The target is ribosomal RNA large subunit methyltransferase H from Betaproteobacteria.

Target sequence: MIIKIISIGSQPNKEINHLIDSYSHKVSAYSKIEWINLQLKSKDNNIKFKKELESRNILSKIDSNAFVISLDEKGQTFSSVEMSQKLEKIMLNHSKINFIIGGADGLDQAVLDKSNLVMSLSNLTLPHQLVKVFLIEQIYRSYSIINNLPYHRE

Starting minibinder: QSLADLYEIVAEILEQGDDKNLDKKAEEYFDELVESGAFDEDDREDFRLFLRIAKKEFREQNQ

The predicted pose of the binder on its target:
Amino acid sequence: MIIKIISIGSQPNKEINHLIDSYSHKVSAYSKIEWINLQLKSKDNNIKFKKELESRNILSKIDSNAFVISLDEKGQTFSSVEMSQKLEKIMLNHSKINFIIGGADGLDQAVLDKSNLVMSLSNLTLPHQLVKVFLIEQIYRSYSIINNLPYHRE
Amino acid sequence: QSLADLYEIVAEILEQGDDKNLDKKAEEYFDELVESGAFDEDDREDFRLFLRIAKKEFREQNQ
Repeated sequence: MIIKIISIGSQPNKEINHLIDSYSHKVSAYSKIEWINLQLKSKDNNIKFKKELESRNILSKIDSNAFVISLDEKGQTFSSVEMSQKLEKIMLNHSKINFIIGGADGLDQAVLDKSNLVMSLSNLTLPHQLVKVFLIEQIYRSYSIINNLPYHRE
Repeated sequence: QSLADLYEIVAEILEQGDDKNLDKKAEEYFDELVESGAFDEDDREDFRLFLRIAKKEFREQNQ
């Protein structure tokens, strides 16, 4: 199983990276984790052009045979148990999962249209700098549920 | 219960302006999550780092 996480934005600071690395290491017992961070600089202040550039670069990194999951505030929410069940079923039919985290202004429709699933991690607007931490922790929690580990026991 | 759910609680406490009780309430909530099995006691150091970061990010987002 290969999990690729494609994200737009500035690189996280040292403390945030520590949390990302901590959970990524735990997930690495079950899957190969690939982090692709795209820090795109636009000389145009037009948000529409910025999102279009982000979309083209995101789409170029998506694997053709992966199950694609986009994170968006308007996506479907899951409990940890529901997400674990969803991921387990996806893994029966796919060897690759690609998660997509957009920039601060969200994802363009072109990316959402390519997604097999559009998911939300919270009903609140989450701080963009923490979305990677929330995602990788939720992936680890899903694996802990699937493998009956003590990290999550609901 | 996930770190996103913990952030929701932290955000709620900060929205109420109850900053001085935040750490105590967050630790009590984490104790409840460990008791219910949603988190492990071994996660407490990562929880405390997360709590420090979450407070900073909430305040920056809402400045």

All structures and binding effects here are model predictions, and experiments might show something different.

What happens when the binder takes L3V in helix 1 and F50L in helix 3?

Prediction: The variant is expected to be a far weaker binder than the starting design. Originally, L3 rests against the target's Y23, F134 and E137, and F50 against its L19 and F134. With both shortened, the model cannot place the binder reliably. Lost hydrophobic bulk around F134 is a plausible cause, though neither mutation is tested alone.

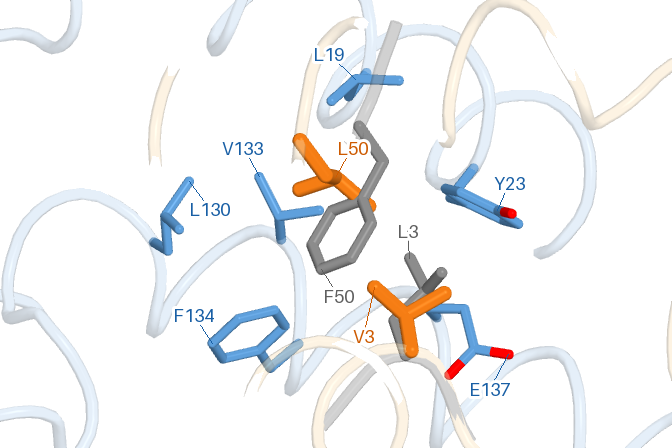
L3V and F50L near the target's L19, Y23, F134 and E137, with old side chains in gray, new ones in orange and target residues in blue. Throughout, dashed lines are the polar contacts of just the one model drawn; the description keeps to bonds found in a majority of the models.

How do G37S, in a binder loop, and E57D, in helix 3, fare together?

Prediction: They are expected to hurt. G37 forms a backbone hydrogen bond with the target's R153, whereas serine only grazes that region. E57 reaches the target's P127, Q129 and L130, but the shorter aspartate keeps just P127. The binder's Y7 also loses the target's L126.

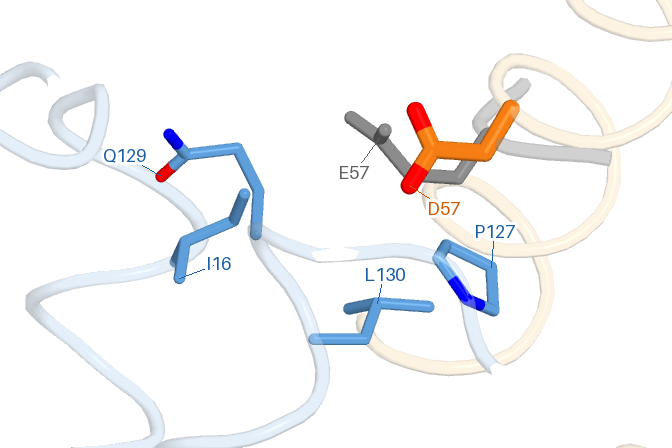
E57D with the target's I16, P127, Q129 and L130.

What about A54G and E57A, both in helix 3?

Prediction: This variant scores below the starting design. Position 54 only brushes the target's L130, before and after, while A57 keeps P127 and L130 but loses Q129. Reach may matter at 57, and glycine may also loosen the helix.

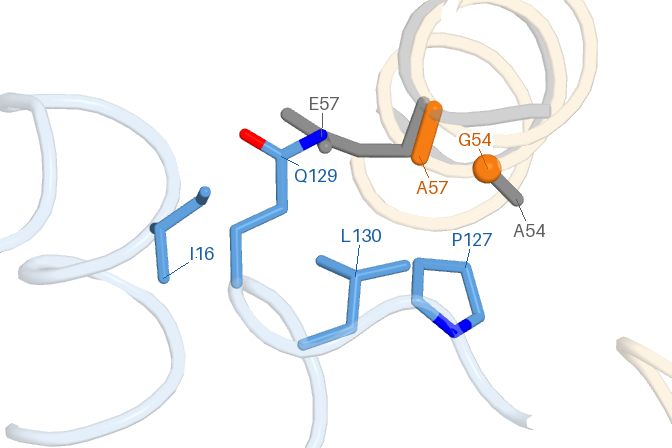
E57A and A54G beside the target's I16, P127, Q129 and L130.

What is the effect of E8K in helix 1 with D43V in helix 3?

Prediction: The pair is predicted to be damaging. K8 stays against the target's L124 but lacks the hydrogen bond that E8 makes to S122. V43 still meets the target's Y151 but, being uncharged, cannot keep aspartate's salt bridge to K26. The binder's Y7 loses L126 too, so several losses could contribute.

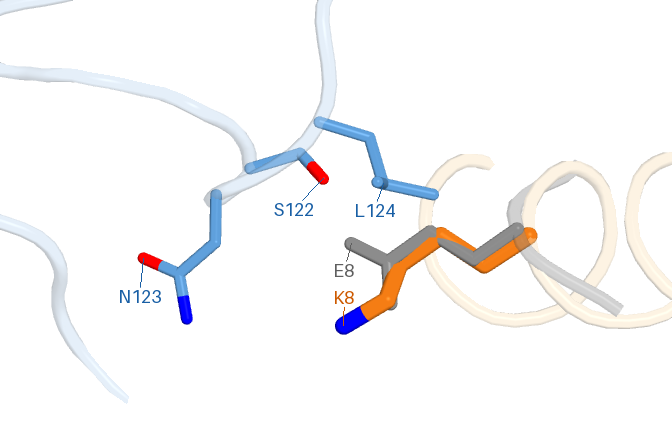
E8K with the target's S122, N123 and L124.

How does S2H, near the binder's N-terminus, compare?

Prediction: It is expected to give a weaker binder. S2 makes only glancing contact with the target's S80, E137, Q138 and R141, while histidine settles against R141. Those contacts do not explain the decline.

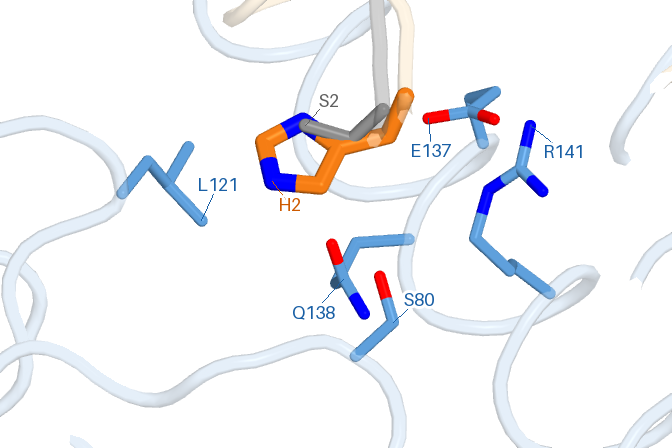
S2H among the target's S80, L121, E137, Q138 and R141.

What does A4V do in helix 1?

Prediction: The variant scores above the starting design and becomes the incumbent. A4 touches the target's F134, and valine keeps that contact while extending to L121. Its extra methyl groups probably fill hydrophobic space that alanine leaves open. Elsewhere, the binder's D46 gains a hydrogen bond to the target's H18.

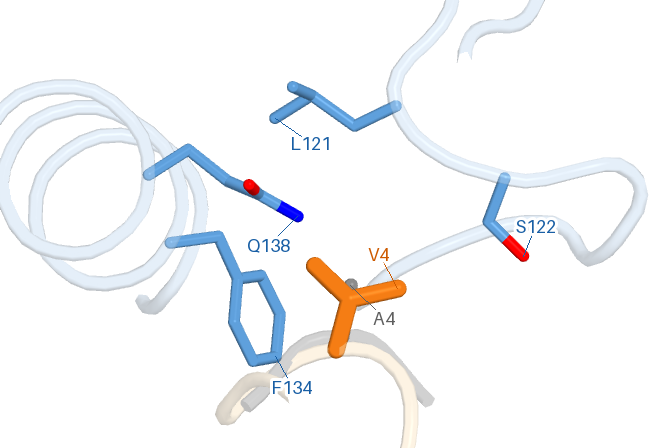
A4V with the target's L121, S122, F134 and Q138.

What comes of adding E8H in helix 1 and Q61M at the end of helix 3?

Prediction: The combination is expected to help, and both mutations join A4V in the incumbent. H8 preserves glutamate's hydrogen bond to the target's S122 and its contact with L124, and adds L126. M61 trades glutamine's hydrogen bond to the target's T125 backbone for packing against T125 and P127. The binder's V4 now meets L126 as well. Better coverage of this largely nonpolar target loop may explain the gain, but the credit cannot be divided.

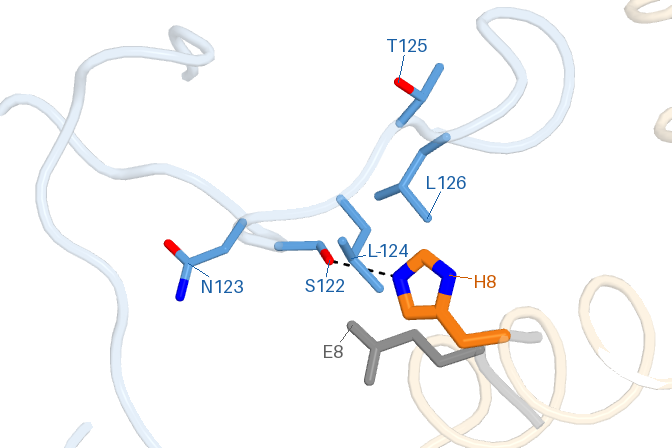
E8H alongside the target loop from S122 to L126.

Does Q1M, at the binder's first residue, make a difference?

Prediction: It scores about level with the incumbent, which stays. Either residue hydrogen-bonds to the target's R141 through its backbone, which probably makes the side chain unimportant. The binder's A38 and F39 lose their contacts with R141 at no apparent cost.

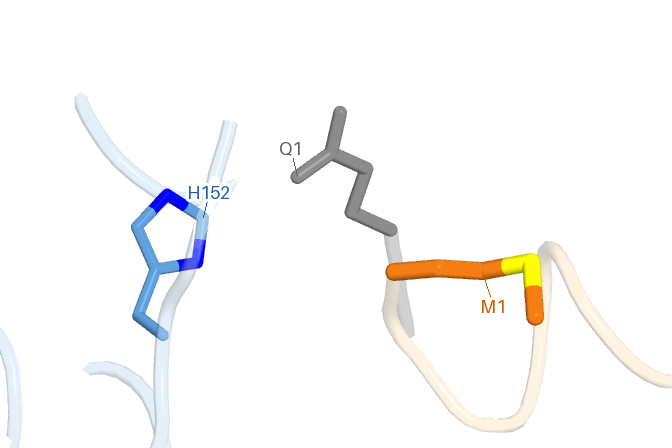
Q1M with the target's H152.

What if helix 1 carries L3Q and H8E?

Prediction: A much weaker binder is expected, and no dependable bound structure emerges. In the incumbent, L3 sits against the target's Y23, F134 and E137, while H8 engages S122, L124 and L126. Earlier designs dock with E8, so suspicion falls mainly on placing polar glutamine beside the target's aromatic rings.

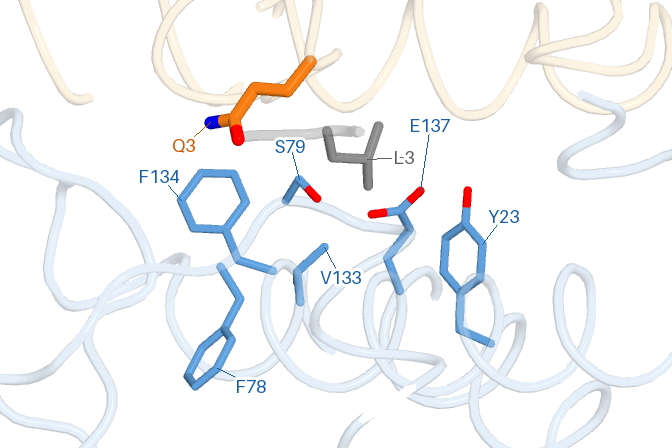
L3Q, with the variant laid onto the earlier design's pose, near the target's Y23, V133, F134 and E137.

How does the binder respond to V4L in helix 1 and F39E in the loop before helix 3?

Prediction: These mutations are expected to hurt badly. L4 adds the target's L121 and Q138 to valine's contacts with L126 and F134. F39 lies against the target's R141, but glutamate finds no lasting partner, despite its opposite charge. The binder's H8 loses L126 and A38 loses its hydrogen bond to R141, though Y7 gains L130. Leucine may crowd helix 1, or the loop may need a nonpolar residue at 39.

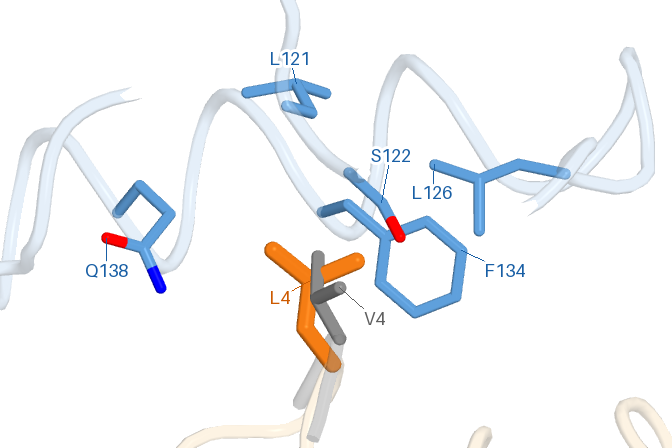
V4L with the target's L121, S122, L126, F134 and Q138.

What does H8P mean for the design?

Prediction: It is predicted to be severely damaging. Proline keeps the target's L124 but gives up L126 and the hydrogen bond to S122. The binder's Y7, F50 and M61 also lose the target's L126, L19 and T125 respectively, although V4 regains L121. Proline lacks the backbone NH that a helix needs, so a distorted helix 1 could explain such widespread changes.

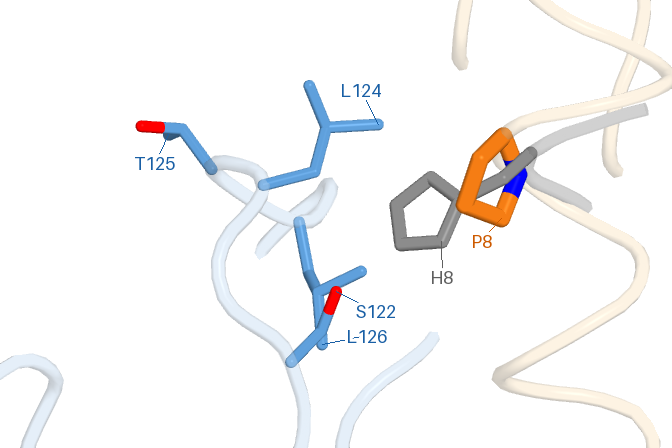
H8P beside the target's S122, L124, T125 and L126.

Where do F39L in the loop and I53L in helix 3 leave the binder?

Prediction: The variant is expected to be a stronger binder, and it takes over as incumbent with both mutations. Residue 39 switches from the target's R141 to Y151. L53 keeps the target's E15 and I16 but drops isoleucine's contacts with L19 and L130. The binder's S2 now leans on R141 and the S36 backbone hydrogen-bonds to R153, while A38 loses its bond to R141. The contacts offer no simple explanation, although leucine generally suits a helix better than isoleucine does.

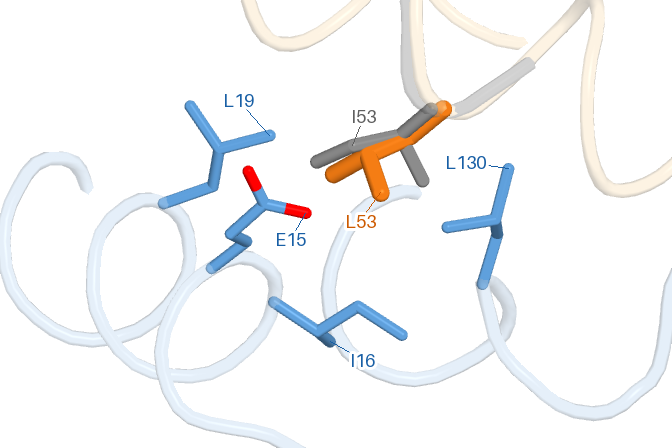
I53L with the target's E15, I16, L19 and L130.

What is the outcome of A54R in helix 3?

Prediction: It scores far below the incumbent. A54 only skims the target's L130, yet with arginine there the model finds no convincing way to dock the binder. A long, charged side chain may not fit here, or may disturb the binder's own fold.

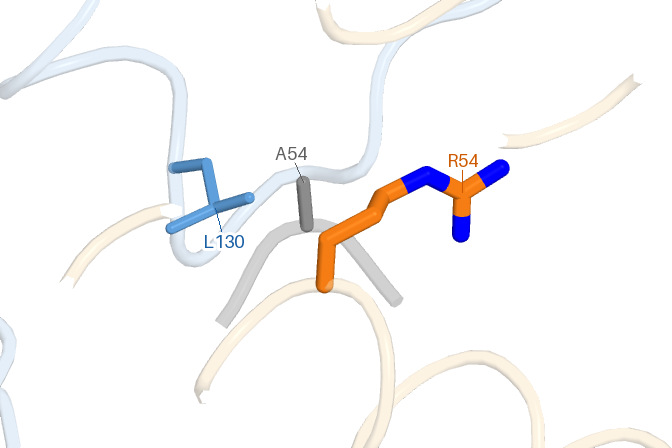
A54R with the target's L130.

How do F50V and R52T play out in helix 3?

Prediction: Binding is expected to be much weaker. V50 still touches the target's L19 but no longer reaches F134. T52 loses arginine's salt bridge to the target's E15 and makes no consistent contact in its place. The binder's L53 picks up L130, but H8 loses L126 and S36 loses its bond to R153. Both new residues are shorter and less suited to a helix, so either could be responsible.

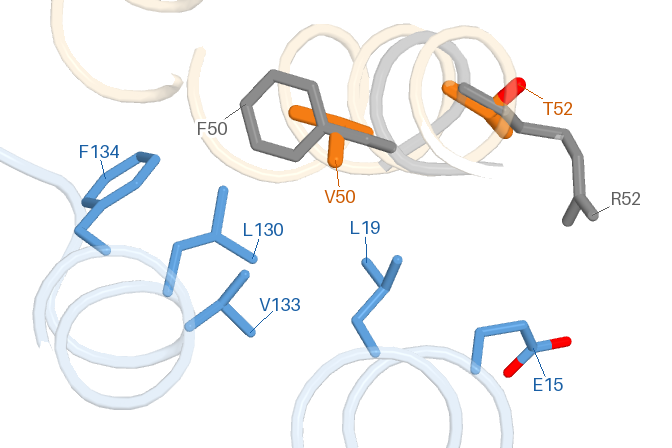
F50V and R52T with the target's E15, L19, L130, V133 and F134.

What follows from D46N and L53I, both in helix 3?

Prediction: Together they are predicted to be highly damaging. N46 keeps the target's L19 and the hydrogen bond to S22, and adds Y23, but loses aspartate's bond to H18. I53 recovers the target's L19 and L130. Elsewhere, the binder's S2, S36 and A38 lose R141, R153 and Y151 respectively, while D43 gains Y151. Removing the charge at 46 may be costly, but the return to isoleucine could also contribute.

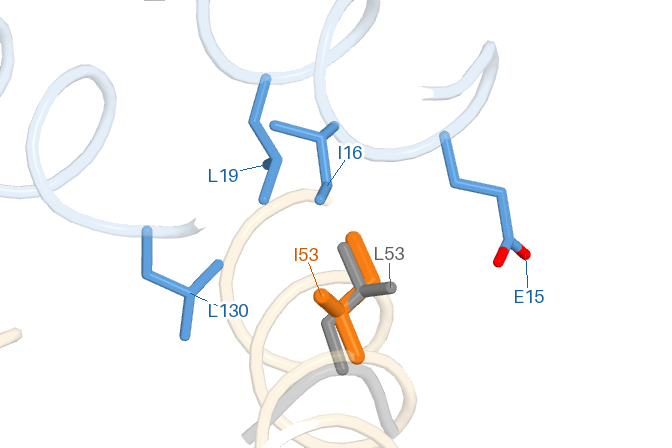
L53I beside the target's E15, I16, L19 and L130.

How does A54E fare in helix 3?

Prediction: It is expected to hurt a great deal. Alanine's light touch on the target's L130 gives way to an equally light one on P127. The binder's H8 loses packing against S122 and L126, and S2 loses R141, though Y7 gains L130. Since arginine also scores poorly here, the likely problem is bulk, or charge of either sign.

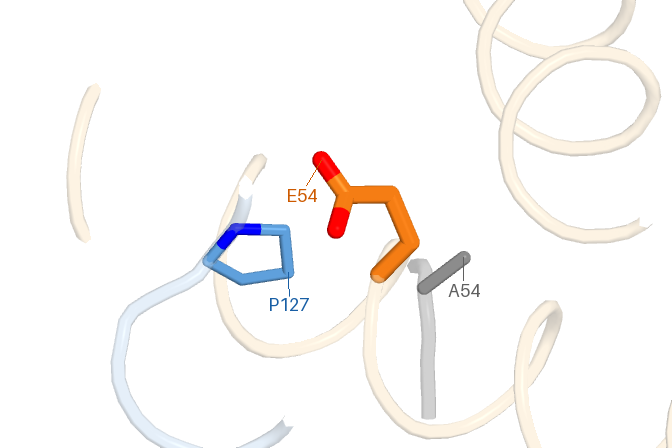
A54E, with the old binder laid onto the new pose, near the target's P127.

What does D46E change in helix 3?

Prediction: The mutation is predicted to be tolerated, with no clear gain, so the incumbent keeps D46. Glutamate preserves the hydrogen bonds to the target's H18 and S22 and the contact with L19, and also lies against H18. This suggests the acidic group matters more than its exact reach. The binder's S36 bond to R153 and D43 salt bridge to K26 disappear without an evident penalty.

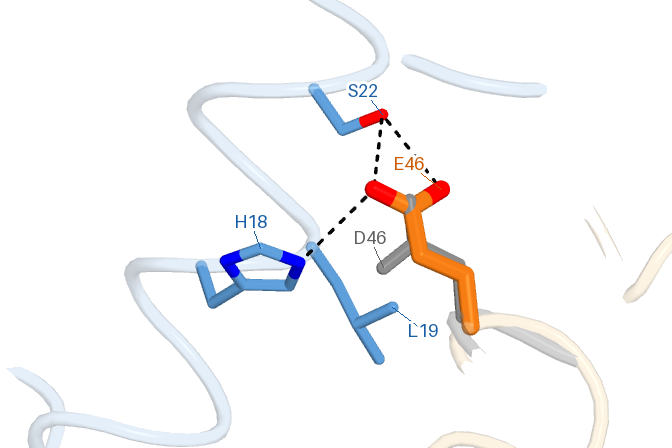
D46E with the target's H18, L19 and S22.

What about H8L in helix 1 with S36A in helix 2?

Prediction: The variant scores about the same as the incumbent, and neither mutation is kept. L8 loses the target's S122, hydrogen bond included, but still covers L124 and L126. A36 rests against the target's R153 in place of serine's backbone hydrogen bond, and the binder's S2 loses R141. Nonpolar packing may therefore be enough at position 8.

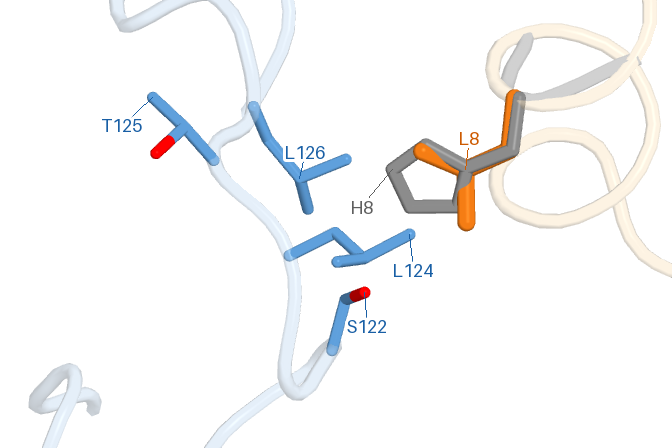
H8L with the target's S122, L124, T125 and L126.

The best design overall carries A4V, E8H, F39L, I53L and Q61M. It scores far above the starting design, and its interface is predicted with confidence.

Final sequence: QSLVDLYHIVAEILEQGDDKNLDKKAEEYFDELVESGALDEDDREDFRLFLRLAKKEFREMNQ

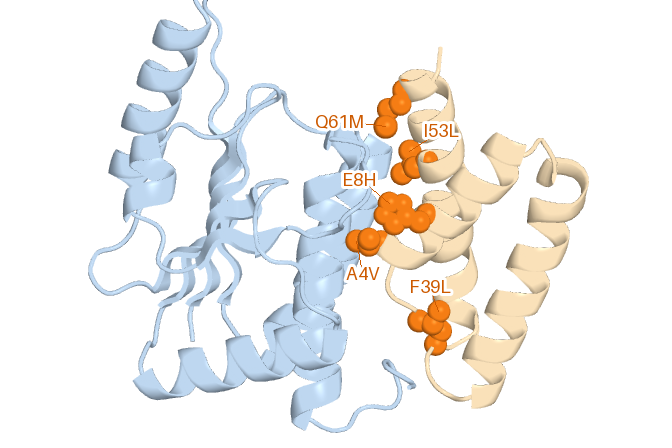
The final complex, with the target in pale blue, the binder in pale orange and the side chains that differ from the start as orange spheres.

For this target, the predictions favor hydrophobic side chains gathered around its F134, supplied by the binder's L3, V4, Y7 and F50. Valine beats alanine at 4, the only gain traced to a single mutation. Variants that shrink 3 or 50, or make 3 polar, fare very poorly, though each carries a second mutation. Along the target loop from S122 to P127, the favored design has histidine at 8 and methionine at 61. Leucine also appears acceptable at 8, where covering the target's L124 and L126 may matter more than hydrogen bonding.

Against the target helix from E15 to K26, the predictions favor binder residues L49 and L53 for packing, R52 opposite E15, and either acid at 46 for H18 and S22. The binder's D43 pairs with K26, though that salt bridge seems dispensable. Leucine is favored at 39, beside the target's Y151, and glutamate at 57, where it reaches P127, Q129 and L130.

The clearest things to avoid in the binder are proline at 8, large charged residues in place of A54 and, less severely, histidine at 2. Position 54 shows that a residue with almost no target contact can still decide how a design is predicted to bind.